# Side-chain substitutions in a nanobody designed against GrpE

The surface covered by this nanobody lies on the nucleotide exchange factor GrpE of Clostridium perfringens. It combines a helical face, where hydrophobic and charged side chains mingle, with a basic loop near the end of the chain.

Target sequence: MDLFNYDEVSKLLNEIENLKLENKRLNDRIAYLEKELDEKTHRKFKLSERELIKMYAIQQKEDGSYPTIRELAKTFNCSTGLIHNIVKNIRKSTR

Starting nanobody: QVQLQESGGGLVQAGSSLRLACAATGSISGILAMGWYRQAPGKQRGMVAIILSHGGTFYADSVKGRFTISRDNAKNTVYLQMNSLKPEDTATYYCHAVRSLSGGSWDNVDDYWGQGTQVTVSS

Backbone model:
Amino acid sequence: MDLFNYDEVSKLLNEIENLKLENKRLNDRIAYLEKELDEKTHRKFKLSERELIKMYAIQQKEDGSYPTIRELAKTFNCSTGLIHNIVKNIRKSTR
Amino acid sequence: QVQLQESGGGLVQAGSSLRLACAATGSISGILAMGWYRQAPGKQRGMVAIILSHGGTFYADSVKGRFTISRDNAKNTVYLQMNSLKPEDTATYYCHAVRSLSGGSWDNVDDYWGQGTQVTVSS
């Protein structure tokens, strides 16, 4: 392989594998922490339901505003505290 | 940086079926969710169906049992199969996508809309 240094290719392949393992570990930790949060709030949403709530939170209404935590809590029939915990860290980039 | 192209709309009679497609191109890594929304004249845009990257699906009550959202990951395309169409389904249908800017998390996201495709259901 005249275009590749074997040691350099081996390093890249190992780094790819390490990144894949770290990605999986982080995703597993996210799922665990979200489950633990749901149990501590005594209200359980499945992961997919939490992402649906996030989908609603990032959509602008026709007047340019975003749904409030109270509006989301009413839509999903749950406490405002639970909604806050789901959406508090979401940032939508400016276009 | 994500482009969404809808297709499959048209004029059909009540009881007919249509299949909408939404192809995503551009910076498509990190898409968290895609979905279909519709807007009839004089009404607010409303959710029809959503599919999440993890496979979860959600439907508006008015379309449950008649519409099915699905995804072809190899083609980065989301489909809406619309069966038993009613005049009340007449609307412009928009594709929507949410992309993570932060490695697959919702901490920093952007969203994108297609141009819309018209679905008209005559009685």

On the target, the site ran from Ser48 to Glu62 and from Asn89 to Arg95; both chains are numbered sequentially, without an antibody scheme. All structures and effects on binding were computed rather than measured. Each variant was built on, and compared with, the best design so far, termed the parent.

## 1. Val109Arg

Val109, in the binder's CDR3, formed backbone hydrogen bonds with target Arg91 and Ser93. Arginine reduced predicted binding. The variant could not be placed reliably, perhaps because a long, positive side chain suits this basic loop poorly.

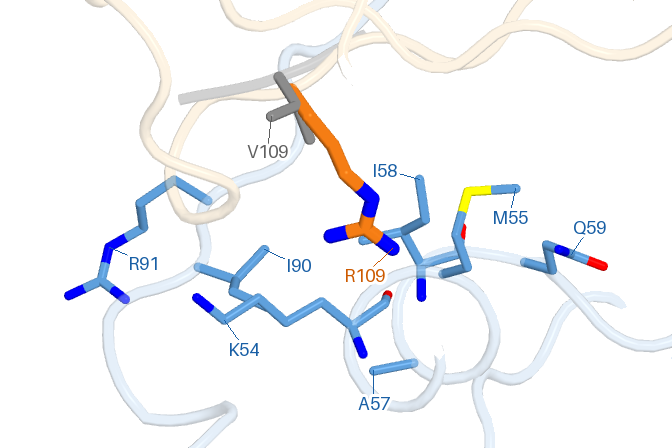
Val109Arg overlaid on the parent's pose near target Ile58 and Arg91, with the old side chain gray, the new one orange and target residues blue. Here and below, any dashes link polar atoms that lie close in one sampled model; the text counts only contacts that most of the models share.

## 2. Asp107Leu

CDR3 residue Asp107 bonded to target Arg91, backbone to backbone. The leucine variant ranked lower and had no dependable pose. Since the original bond did not involve the side chain, the contacts leave this result unexplained.

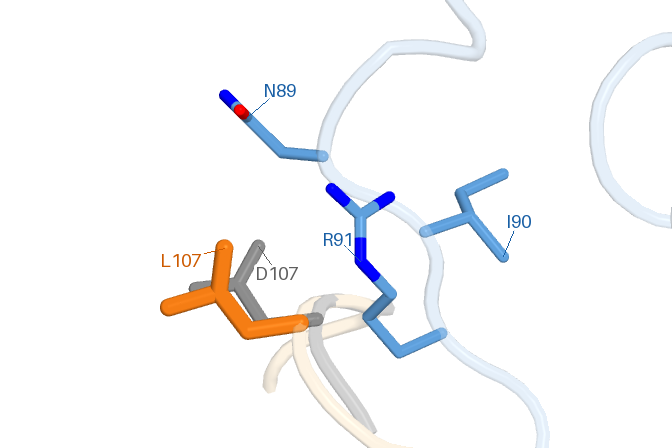
Asp107Leu beside target Asn89, Ile90 and Arg91.

## 3. Asp110Ser + Asp111Ser

Both CDR3 aspartates formed salt bridges with target Arg95. Asp110 also hydrogen-bonded to Ser93, while Asp111 paired with Lys92 and rested against Ile58. With two serines, predicted affinity decreased. The pose was uncertain, but lost charge complementarity is a plausible cause.

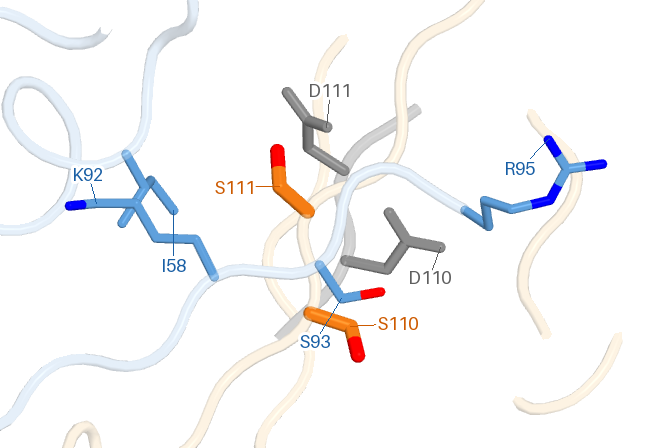
Asp110Ser + Asp111Ser with target Ile58, Lys92, Ser93 and Arg95.

## 4. Val109Asp + Asp110Glu

These binder positions held the target loop, Val109 through Arg91 and Ser93, and Asp110 through Ser93 and Arg95. The variant scored below the parent, and no convincing complex emerged. Extra negative charge was not sufficient here, although neither substitution could be blamed individually.

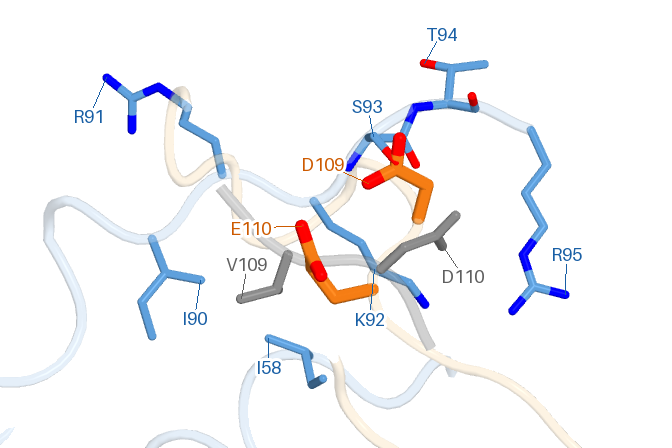
Val109Asp + Asp110Glu on the parent's pose, alongside target Ile58 and Ile90 to Arg95.

## 5. Ile50Tyr + Phe58Tyr

In CDR2, Ile50 lay against target Met55, and Phe58 covered target Ser48, Glu49 and Leu52. The double tyrosine variant was predicted to bind more weakly. Its placement was unresolved; added bulk or poorly accommodated hydroxyl groups may have disturbed the packing.

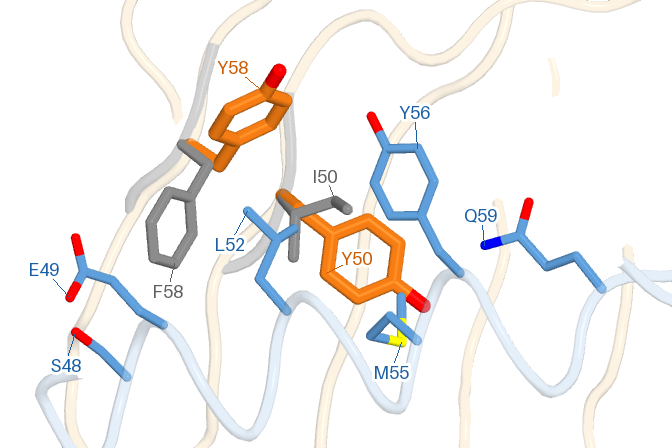
Ile50Tyr + Phe58Tyr superimposed on the parent's pose near target Ser48, Glu49, Leu52 and Met55.

## 6. Asp110Asn + Asp111Tyr

The binder's two aspartates supplied the salt bridges to target Lys92 and Arg95. Replacing them with an amide and a phenol lowered the ranking and left the pose in doubt. As with the serines, removing both charges probably mattered.

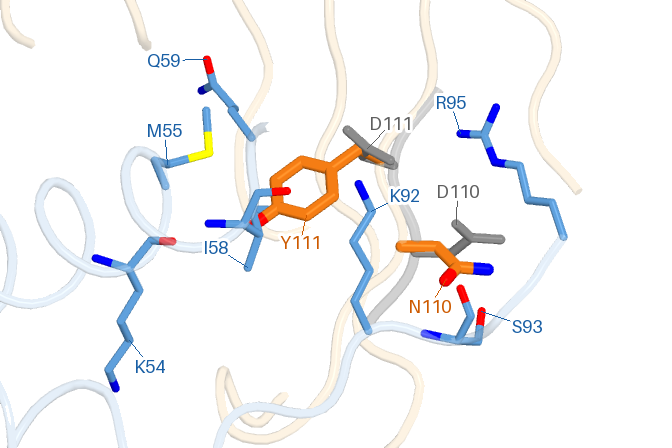
Asp110Asn + Asp111Tyr on the parent's pose near target Ile58, Lys92, Ser93 and Arg95.

## 7. Asp107Tyr

Binder Asp107 engaged target Arg91 through the main chain. With tyrosine, predicted binding was essentially unchanged, and the parent was retained. No trustworthy pose showed why tyrosine was tolerated better than leucine.

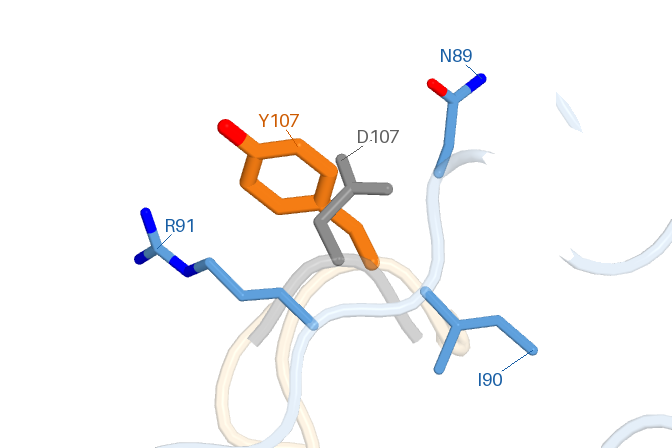
Asp107Tyr next to target Asn89, Ile90 and Arg91.

## 8. Ile50Met

The binder's branched Ile50 contacted target Met55. Methionine ranked lower, with no well-defined complex. Because both residues are hydrophobic, shape or flexibility seemed the likelier explanation.

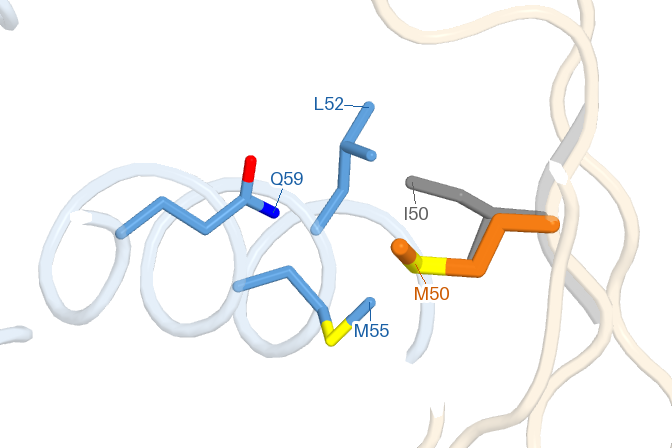
Ile50Met overlaid on the parent's pose with target Leu52, Met55 and Gln59.

## 9. Asn108Tyr

Asn108, in CDR3, only grazed target Arg91 and Ser93. Tyrosine greatly improved predicted binding, and this variant became the parent. Tyr108 packed against target Arg91, Lys92 and Ser93, and binder Asp110 gained packing against Ser93. The ring probably supplied a broad surface for the loop's long side chains, which are aliphatic beneath their charged tips.

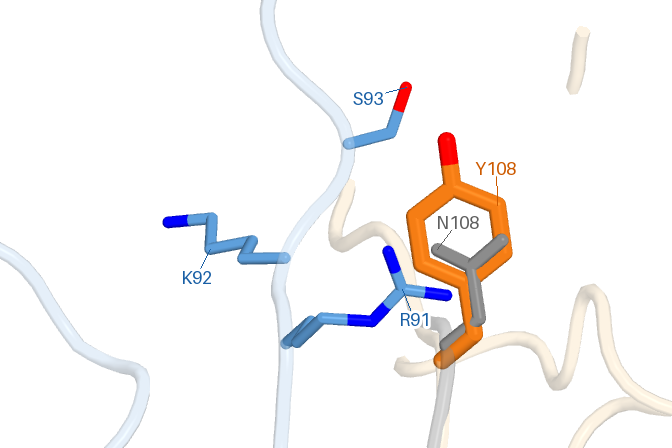
Asn108Tyr with target Arg91, Lys92 and Ser93.

## 10. Phe58Gln

The ring of binder Phe58 spanned target Ser48, Glu49 and Leu52. Predicted affinity decreased with glutamine. Only the Leu52 contact survived, and binder Asp110 lost its salt bridge to target Arg95. A narrow, polar side chain apparently covered the helix less effectively.

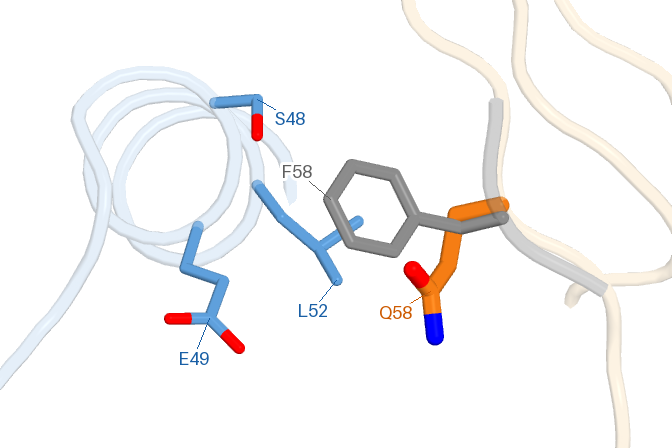
Phe58Gln facing target Ser48, Glu49 and Leu52.

## 11. Phe58Ile + Asp110Gly

Binder Phe58 sat on target Ser48, Glu49 and Leu52, while Asp110 touched Ser93 and paired with Arg95. This variant scored far below the parent and lacked a credible pose. Loss of the ring, loss of the charge or glycine's flexibility could each have contributed.

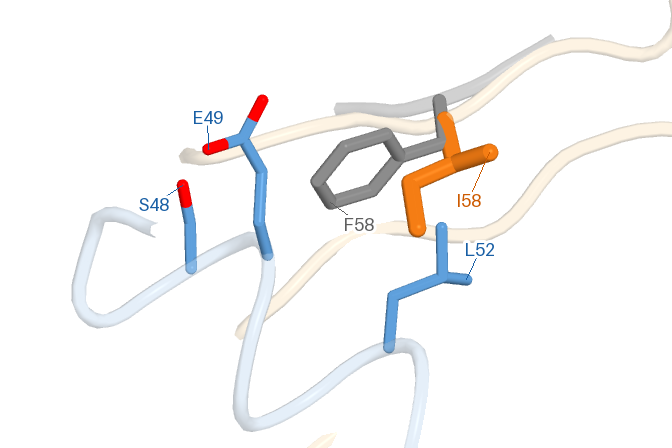
Phe58Ile on the parent's pose beside target Ser48, Glu49 and Leu52.

## 12. Trp106Tyr + Tyr112Leu

Within CDR3, Trp106 hydrogen-bonded to target Glu51 and lay across Glu51, Lys54 and Met55, whereas Tyr112 merely brushed Arg95. The variant ranked about level with the parent and was not carried forward. It adopted a different pose, with Tyr106 against target Leu47 and Leu112 making no persistent contact. The tie therefore did not show that tyrosine could fill tryptophan's original role.

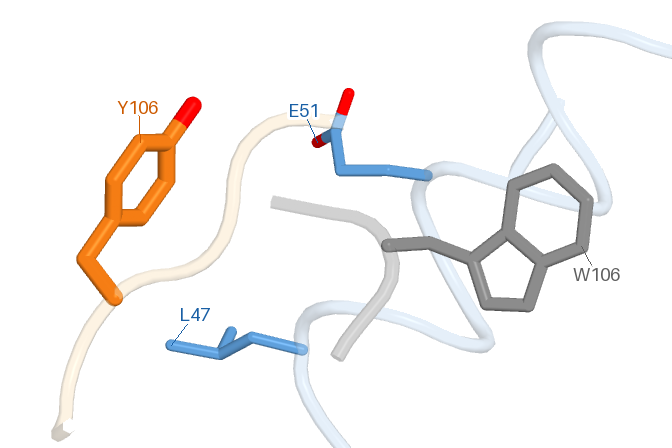
Trp106Tyr with target Leu47 and Glu51, the parent overlaid on the new pose.

## 13. Ile50Phe

Binder Ile50 abutted target Met55. With phenylalanine, the nanobody was predicted to bind much more weakly, and its position was uncertain. Together with the methionine and tyrosine variants, this suggested a space too confined for longer or wider side chains.

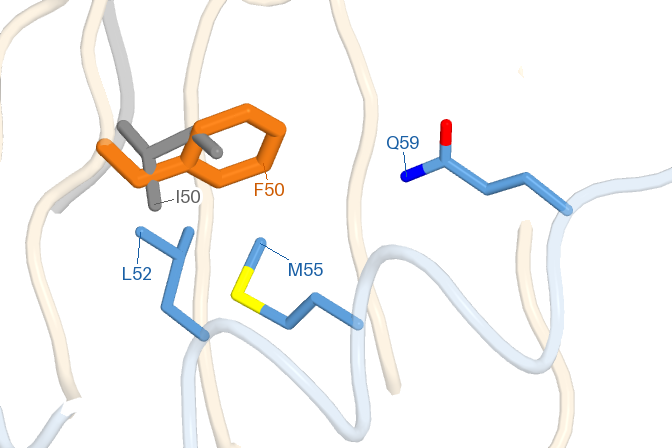
Ile50Phe near target Leu52, Met55 and Gln59.

## 14. Ala33Leu

The methyl group of Ala33, in CDR1, also met target Met55. Leucine sharply reduced predicted binding. No reliable pose was obtained, but crowding against the methionine was a reasonable inference.

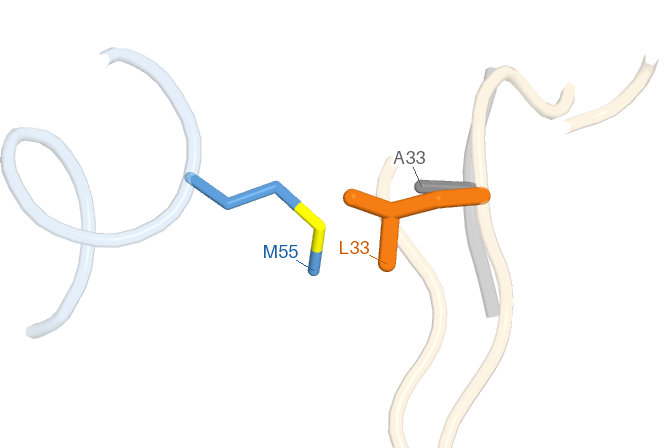
Ala33Leu superimposed on the parent's pose beside target Met55.

## 15. Gly56Pro + Val109Ile

CDR2 residue Gly56 had no lasting target contact. Binder Val109 now touched target Ile58 as well as bonding to the backbone of Arg91 and Ser93. Predicted affinity increased, and both substitutions entered the parent.

Pro56 packed against target Ser48. Ile109 kept valine's contacts and added Lys92, while binder Asp111 lost contact with target Ile58. Proline may have stiffened CDR2, and isoleucine may have filled space without the charge of arginine or aspartate, but their contributions were not separated.

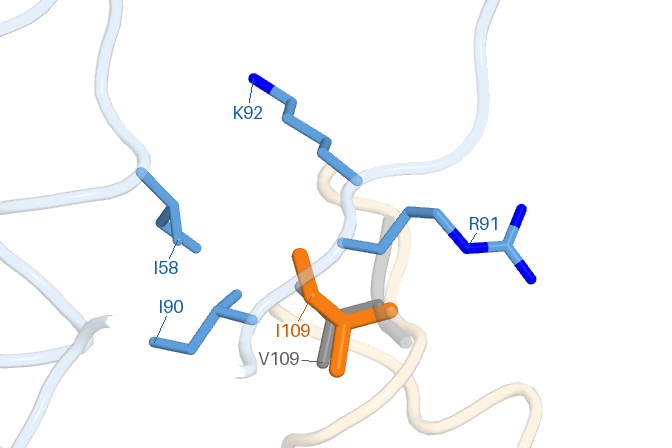
Val109Ile among target Ile58, Ile90, Arg91 and Lys92.

## 16. Asp107Thr + Tyr108Leu

Binder Asp107 bonded to the backbone of target Arg91, and Tyr108 rested on Arg91 and Ser93. Predicted binding was largely unchanged, so the parent stood. Thr107 and Leu108 preserved those contacts, although binder Trp106 lost its hydrogen bond to target Glu51. At least alongside threonine, position 108 seemed to need nonpolar bulk more than aromaticity.

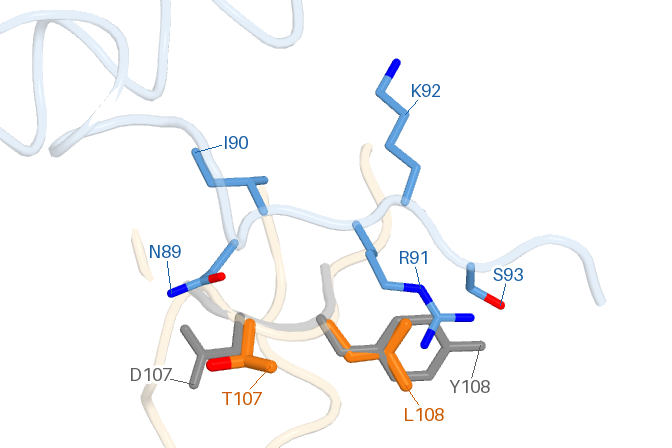
Asp107Thr + Tyr108Leu with target Asn89 to Ser93.

## The resulting design and the preferences of the site

The best design, variant 15, carried Gly56Pro + Asn108Tyr + Val109Ile. It ranked far above the starting nanobody, although its predicted interface was only moderately confident.

Final nanobody: QVQLQESGGGLVQAGSSLRLACAATGSISGILAMGWYRQAPGKQRGMVAIILSHGPTFYADSVKGRFTISRDNAKNTVYLQMNSLKPEDTATYYCHAVRSLSGGSWDYIDDYWGQGTQVTVSS

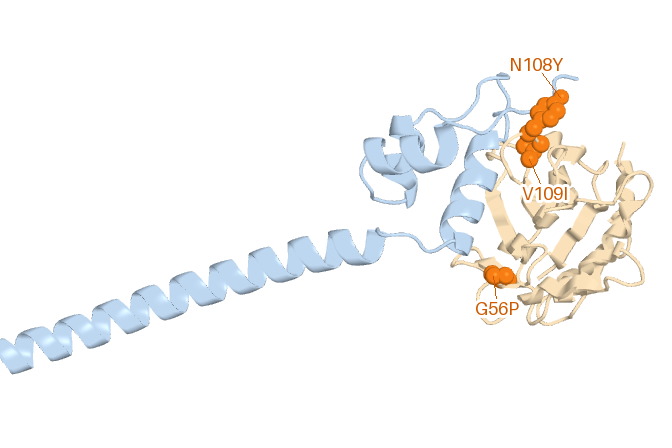
The final complex, with the target pale blue, the binder pale orange and the substituted side chains as orange spheres.

On the target's helix, the predictions favored compact hydrophobic residues around Met55, namely binder Ala33 and Ile50, and a phenylalanine at binder position 58 over Ser48, Glu49 and Leu52. Binder Pro56 added contact with Ser48, and Trp106 covered Glu51, Lys54 and Met55. Hydrogen bonds from binder Tyr37, Gln39 and His54 to target Gln59, Glu62 and Glu51, respectively, persisted but were not tested.

Along the basic loop, the predictions favored backbone pairing through binder positions 107 and 109, a bulky, largely nonpolar residue at 108, and a branched hydrophobic one at 109. They also favored retaining binder Asp110 and Asp111, although neither was changed alone and only the Asp111 salt bridge to target Lys92 remained in the final model. The changes to avoid, on these predictions, were enlarging the residues facing target Met55, removing the ring at binder position 58, placing a charge at 109, and neutralizing the acidic pair.